Variants of a minibinder against a bacterial polymerase nucleotidyl transferase domain-containing protein

The target was a polymerase nucleotidyl transferase domain-containing protein from Bacteria.

Target sequence, possibly a single domain: MALGLSEKEQLVLRKFRIAIEEALGRALVEVRLFGSKARGDAREDSDIDVLIIADGDWHMCDVVYSIVTDILLEEGVCISPKVINKRDYDHLHKIRTPFIKNVTREGIVI

Starting binder sequence: MTRKKRLVLRQADKIARSILDAKGLNEFELRIFVGQARRFLIIKAKAGGFTDEEIEELVKKQEAKFN

This is the structural model for those sequences.
């Protein structure tokens, strides 16, 4: 699936992806792995960096927070989410911010 | 301190560092993610069993990292 992820991290990331889809439903636009785990240069103690693009506001962020917290407490795996609503993402993508360019170039849609 | 609380503190630190280490954030992106980091800390610390007073102090420490 992804370079730099252990077998446990792959299973946990899959669990995360399923939980996010179940919780956000049609509001979910994209989940993208980025950072050192996506690049393949992660160390064992590196976080799993994910970008979540979804329709909605602060309510969707709270849902993502709850899922990430449950996974941390249950599995001991740290997922570091960044959440952007679809409208903000489209704007940032259109003006080609360095951050969005990096995540789009190096990230892996999951 | 319990295992839950230690994990929460480690993750909160990692999330804050992921923002500080992220390349190419503009001011708008930074405000979004710093706000999310604060919300993540509050939610995680509550789930981990921290008191409201402890959470207030944790938030103050995290916010100081961004200034």
């Amino acid at each position: 699936m992804a370079l730099g992820l252990s077998e446990k991290e792959q299973l946990v990331l899959r669990k995360f992806r399923i939980a996010i889809e179940e919780a956000l439903g049609r509001a979910l636009v994209e989940v993208r792995l980025f950072g050192s785990k996506a690049r393949g240069d992660a160390r064992e103690d590196s976080d799993i960096d994910v970008l979540i693009i979804a329709d909605g506001d602060w309510h969707m962020c709270d849902v993502v927070y709850s899922i990430v917290t449950d996974i941390l407490l249950e599995e001991g795996v740290c997922i570091s989410p960044k959440v952007i609503n679809k409208r903000d993402y489209d704007h940032l993508h259109k003006i080609r911010t360095p951050f969005i360019k990096n995540v789009t170039r190096e990230g892996i849609v999951i | 301190m319990t295992r839950k609380k230690r994990l929460v503190l480690r993750q909160a630190d990692k999330i804050a560092r992921s923002i500080l280490d992220a390349k190419g954030l503009n001011e708008f992106e930074l405000r979004i993610f710093v706000g999310q980091a604060r919300r993540f800390l509050i939610i995680k610390a509550k789930a981990g069993g921290f008191t409201d007073e402890e959470i207030e102090e944790l938030v103050k420490k995290q916010e100081a990292k961004f200034n």

All structures and binding changes were predicted computationally, and none was confirmed by measurement.

(1) Predicted engagement of the target by the I32Y mutant persisted essentially unchanged from that of the starting design, the initial incumbent. In helix 2 of the binder, I32 had only grazed target V83 and D88. The tyrosine lay against target I84 and D88 and hydrogen-bonded to D88 and to both the side chain and backbone of N85. Meanwhile, binder Q11 exchanged its hydrogen bond to the target I79 backbone for one to T69, and binder F33 parted from target I84. Gains and losses may have cancelled, and the swap was not kept.

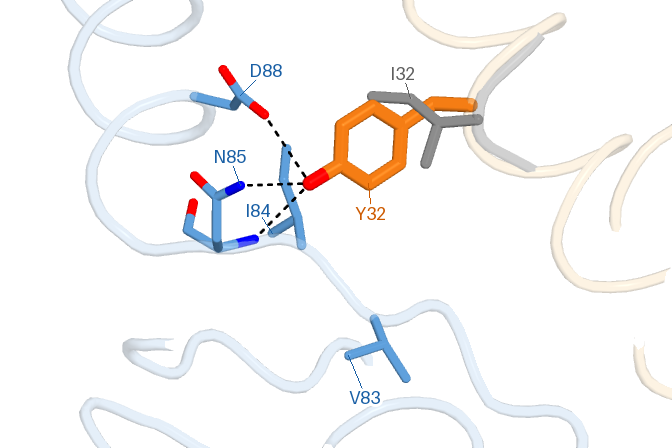
I32Y beside target V83, I84, N85 and D88, with the old side chain in gray, the new one in orange and target residues in blue. The close-ups each come from a single predicted structure, whose polar contacts are dashed; only those that persist from model to model count as bonds in the text.

(2) With E29F, the modelled complex seemed far more loosely bound than that of the incumbent, and the swap was dropped. E29, in binder helix 2, had rested against target L92, T97 and F99 and hydrogen-bonded to T97. Phenylalanine kept those neighbours and reached target I100, but could not form the hydrogen bond. The backbone bond between binder G24 and target F99 also disappeared, as did the bond from binder Q11 to target I79. Polar anchoring probably mattered more here than added nonpolar surface.

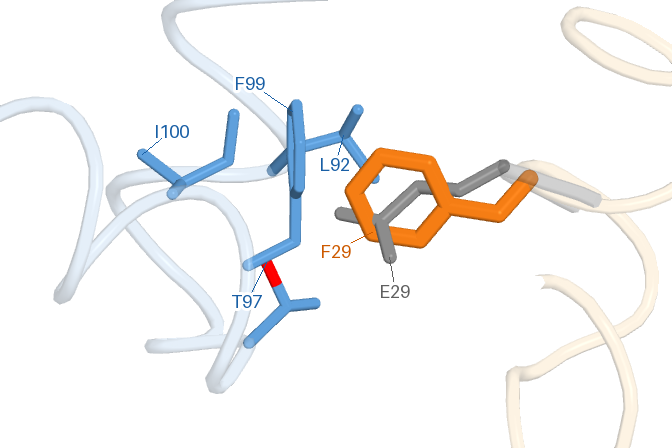
E29F with target L92, T97, F99 and I100.

(3) With Q36F introduced, the predicted affinity of the binder for the target fell sharply, so the incumbent stood. Q36, in helix 2, had packed against target Y65 and V83, with its side chain hydrogen-bonded to the backbone of V83 in a target strand. Phenylalanine has no polar group to replace that amide, which may account for the loss. Its placement was uncertain, however, so no new contacts could be assigned.

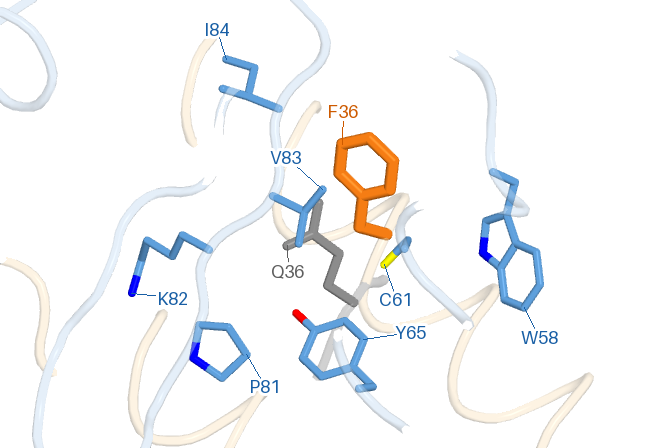
Q36F among target Y65, P81, K82 and V83.

(4) According to the structural model, F40W left binding to the target largely unaffected. F40, in helix 2, had leaned on target Y65. The larger indole also reached target V68, S80 and P81 and hydrogen-bonded to T69. In binder helix 1, however, L7 and K14 lost their packing against target L72 and D47, respectively, and Q11 lost its bond to target I79. The local gain may have been paid for across the interface, and F40 was retained.

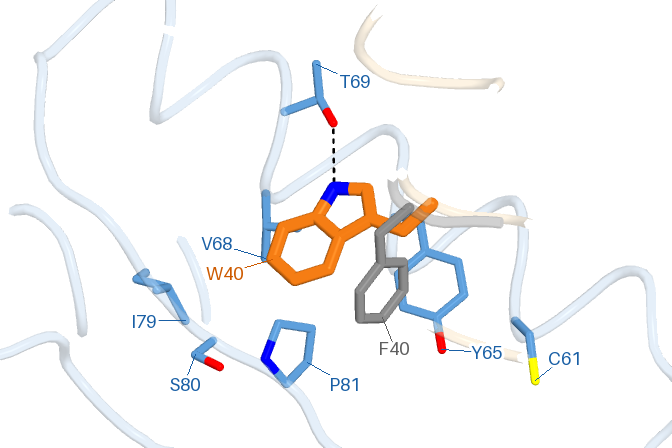
F40W with target Y65, V68, T69, S80 and P81.

(5) Computed engagement of the target by the I19F mutant stayed near that of the incumbent. I19, in helix 1, had been in marginal contact with target K82, and phenylalanine found no lasting partner. Elsewhere, binder S18 lost its hydrogen bond to target K82, while binder R3 gained one to the target L73 backbone. Position 19 appeared peripheral, and the swap was set aside.

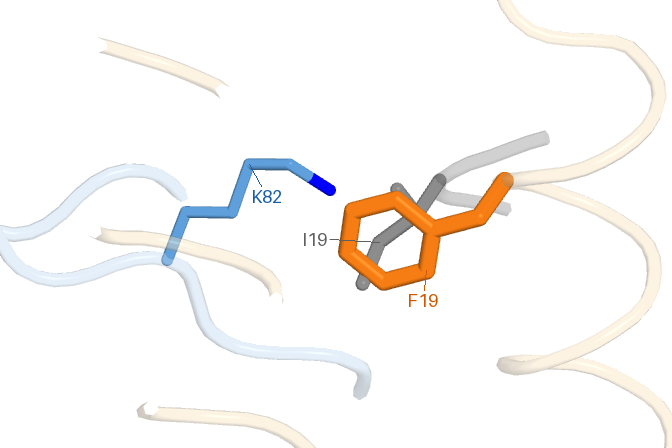
I19F near target K82.

(6) With V8Y, the predicted complex seemed much more loosely bound, and valine was kept. V8, in helix 1, had only brushed target L72, and tyrosine made no stable contact with the target. Along the same helix, L7 left target L72, and Q11 and K14 lost their hydrogen bonds to the backbones of target I79 and D45. The bulky ring plausibly disturbed the seating of helix 1, suggesting that even a lightly contacting position can have a size limit.

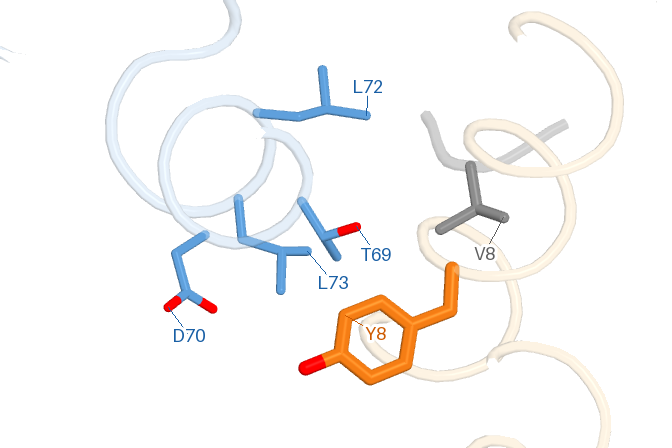
V8Y with target T69, D70, L72 and L73.

(7) With N26F introduced, the computed affinity fell, and the swap was not carried forward. N26, in the loop between binder helices 1 and 2, had made only glancing contact with target L92 and T97. Phenylalanine settled against target T97 and P98 with no loss elsewhere, so the contacts did not explain the decline. One possibility is that asparagine better accommodated the backbone geometry of the loop.

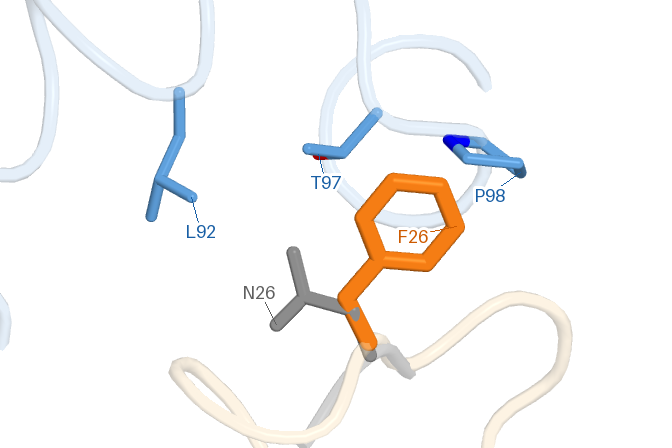
N26F beside target L92, T97 and P98.

(8) According to the structural model, Q11K greatly decreased binding, leaving the incumbent in place. Both side chains at this helix 1 position lay against target L72 and C78, but only glutamine hydrogen-bonded to the target I79 backbone. That bond had also been lost in mutants 1 and 4 with no net penalty, so its absence was probably not the whole cause. A positive charge beside nonpolar residues may have contributed, as may the loss of the backbone bond between binder G24 and target F99.

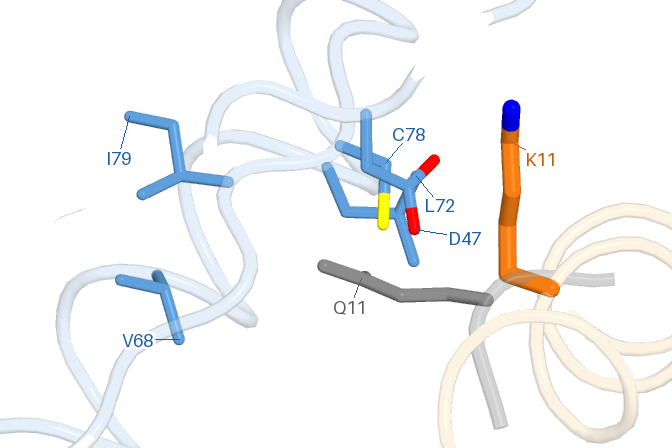
Q11K with target L72, C78 and I79.

(9) Predicted engagement of the target by the K44A mutant intensified greatly, and this mutant became the incumbent. K44, in helix 2, had pressed against T69 in a target helix, whereas alanine scarcely reached it. No new contact accounted for the gain. Lysine may have been a liability because of its length or the cost of partly shielding its positive charge from water.

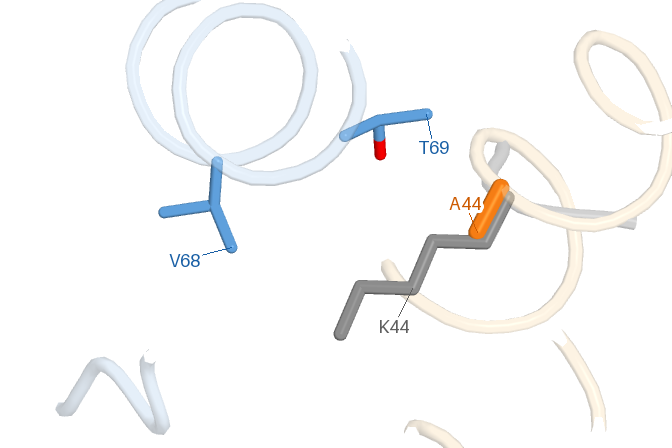
K44A beside target V68 and T69.

(10) With K4L added to the K44A incumbent, the modelled complex seemed about as tightly bound. Lysine and leucine at this helix 1 position both rested on target L73, while binder I15 lost its packing against target S80. The aliphatic part of lysine may already have supplied what this nonpolar contact required, and K4 remained.

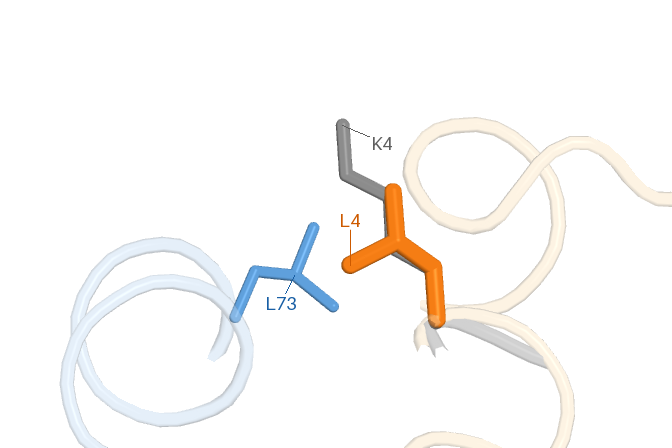
K4L next to target L73.

(11) With S18W introduced, the expected affinity held roughly steady. S18, in helix 1, had hydrogen-bonded to target K82. Tryptophan instead packed against target F34, K82 and F99, while binder L7 and I15 slipped away from target L73 and S80. Broader nonpolar contact apparently made up for these losses without exceeding them, and serine was kept.

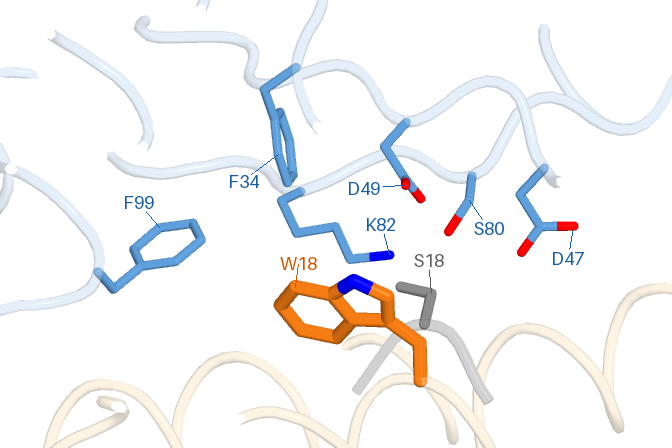
S18W among target F34, S80, K82 and F99.

(12) In the structural model, R10M left binding essentially unaffected, and the incumbent did not change. Arginine and methionine at this helix 1 position each lay against target C78. Their equivalence suggested that the contact relied on a long, flexible side chain more than on a positive charge.

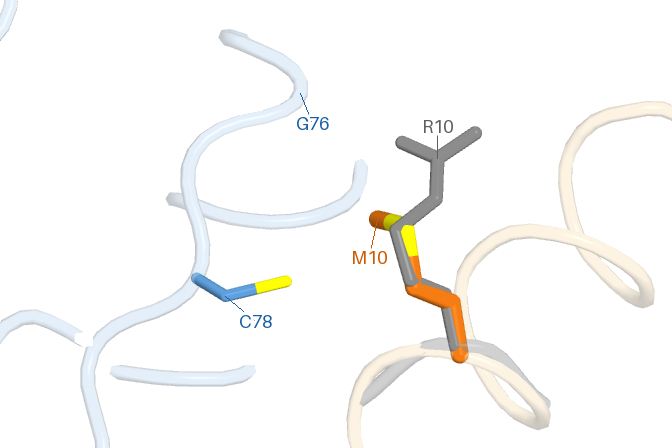
R10M with target G76 and C78.

(13) Modelled engagement of the target by the K14N mutant persisted at about the same level. K14, in helix 1, had hydrogen-bonded to the backbone of target D45 and touched D47 and C78. The shorter asparagine kept only the D47 contact. Although lysine complemented this acidic target loop, competition from water may have limited its net contribution. The swap was not adopted.

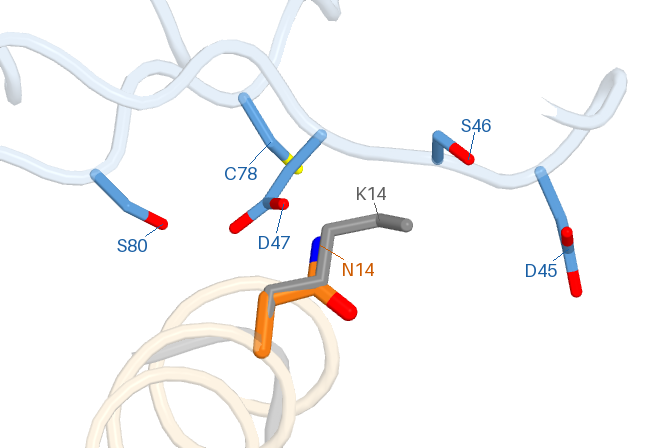
K14N with target D45, S46, D47 and C78.

(14) With K23Q, the computed complex seemed about as tightly bound as before. Both side chains at this binder loop position only skirted target F99 and N102, so removing the charge probably had little to act on. Binder L7 lost contact with target L73 at no evident cost, and K23 stayed.

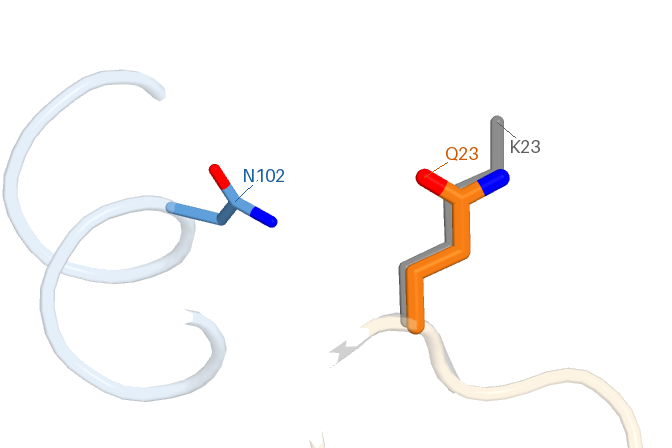
K23Q near target N102.

(15) With A22S introduced, the predicted affinity showed little change. A22, in the same loop, had lightly touched target F99, and serine made similarly faint contact with target K82 and F99. The added hydroxyl found no hydrogen-bonding partner on the target, although binder R10 gained a bond to the target G76 backbone. Alanine was retained.

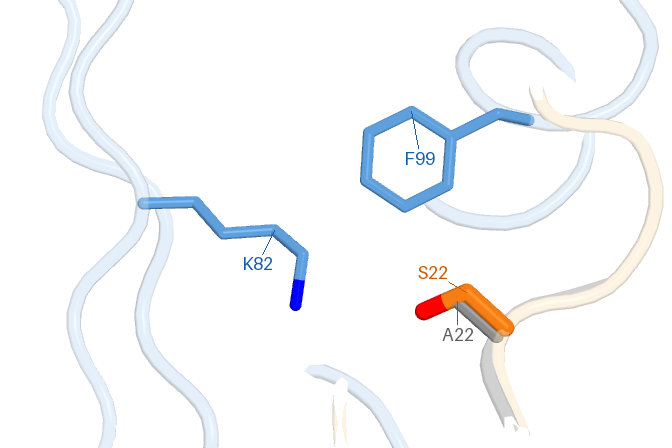
A22S beside target K82 and F99.

(16) According to the structural model, I15D increased binding to the target, and it joined K44A in the incumbent. I15, in helix 1, had rested against S80 in a target strand, and aspartate replaced that packing with a hydrogen bond to S80. The likely benefit was that a carboxylate could accept a bond from the serine hydroxyl, which a hydrocarbon side chain could only cover.

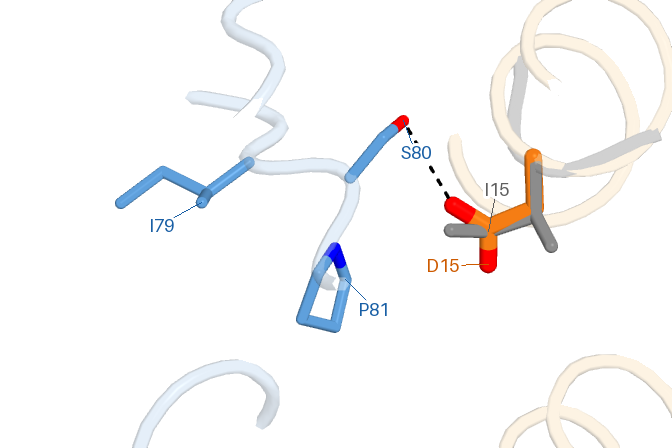
I15D with target I79, S80 and P81.

(17) Predicted engagement of the target by the A44E mutant was about the same as for the I15D+K44A incumbent, which was kept. Glutamate restored the packing against target T69 that alanine had nearly given up. Because a fairly long acidic side chain was tolerated at this helix 2 position, the earlier penalty from lysine more probably reflected its positive charge than size alone.

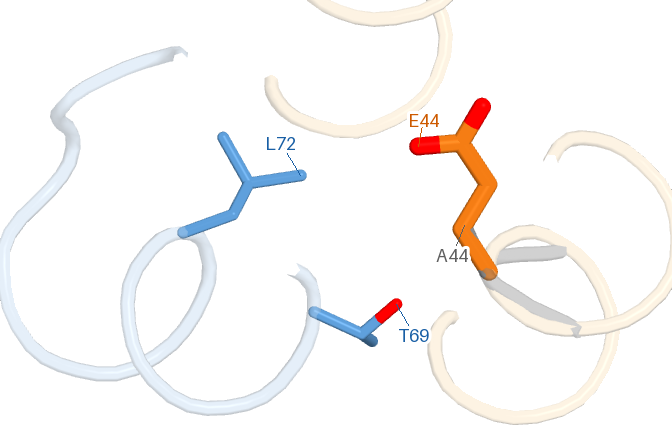
A44E beside target T69 and L72.

(18) With I43H, the modelled complex seemed roughly as tightly bound as that of the incumbent. I43, in helix 2, had sat against target D62 and Y65, whereas histidine met Y65, S66 and T69 further along the same target helix. Binder Q36 exchanged its packing against target Y65 for a backbone hydrogen bond to it. The trade appeared even, and isoleucine remained.

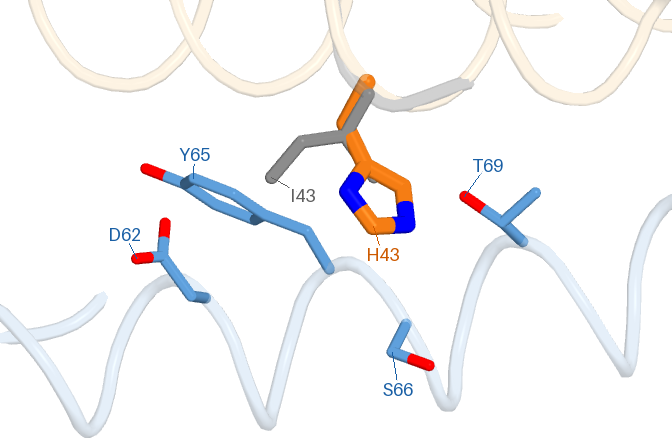
I43H with target D62, Y65, S66 and T69.

(19) With I43K introduced, the computed affinity held about steady. Lysine kept the contact with target Y65, gave up D62, and both packed against and hydrogen-bonded to S66. Elsewhere, binder R39 lost contact with target Y65 and binder A22 closed on target F99. Position 43 thus seemed to tolerate varied side chains that reached Y65, and the swap was not taken up.

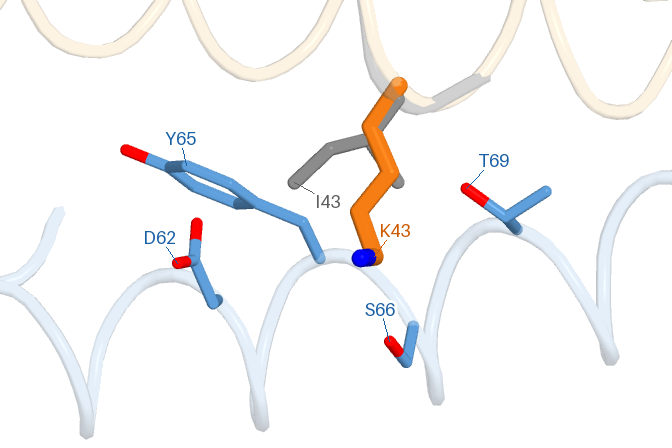
I43K with target D62, Y65, S66 and T69.

The best design of the series was I15D+K44A. It was predicted to bind far more strongly than the starting design, and its interface was modelled with confidence.

Final binder sequence: MTRKKRLVLRQADKDARSILDAKGLNEFELRIFVGQARRFLIIAAKAGGFTDEEIEELVKKQEAKFN

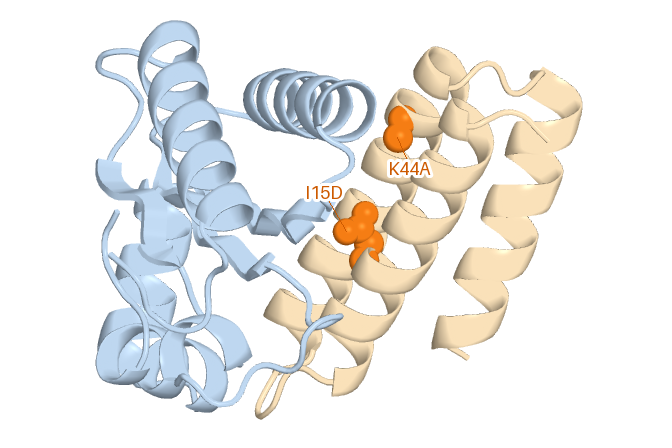
The whole final complex, with the target in pale blue, the binder in pale orange and the side chains that differ from the start, D15 and A44, as orange spheres.

Overall, the predictions favored a binder whose helices and connecting loop combined nonpolar packing with well-placed hydrogen bonds. In helix 1, they favored glutamine at 11 against target L72, C78 and the I79 backbone, aspartate at 15 facing target S80, and a compact residue such as valine at 8. In the loop, they favored asparagine over phenylalanine at 26, and the best design preserved the backbone bond from G24 to target F99. In helix 2, they favored glutamate at 29 for target T97, glutamine at 36 for the target V83 backbone, and alanine or glutamate at 44 opposite target T69. Binder F28, F33 and F40 supplied aromatic packing, and binder R39 formed a salt bridge with target D62, although of these only F40 was varied.

Binder positions 4, 10, 14, 18, 19, 22, 23, 32, 40 and 43 tolerated the swaps tried, and extra contacts there brought no clear predicted gain. The predictions argued against lysine at 11 or 44, a bulky ring at 8, and phenylalanine in place of the polar side chains at 26, 29 and 36.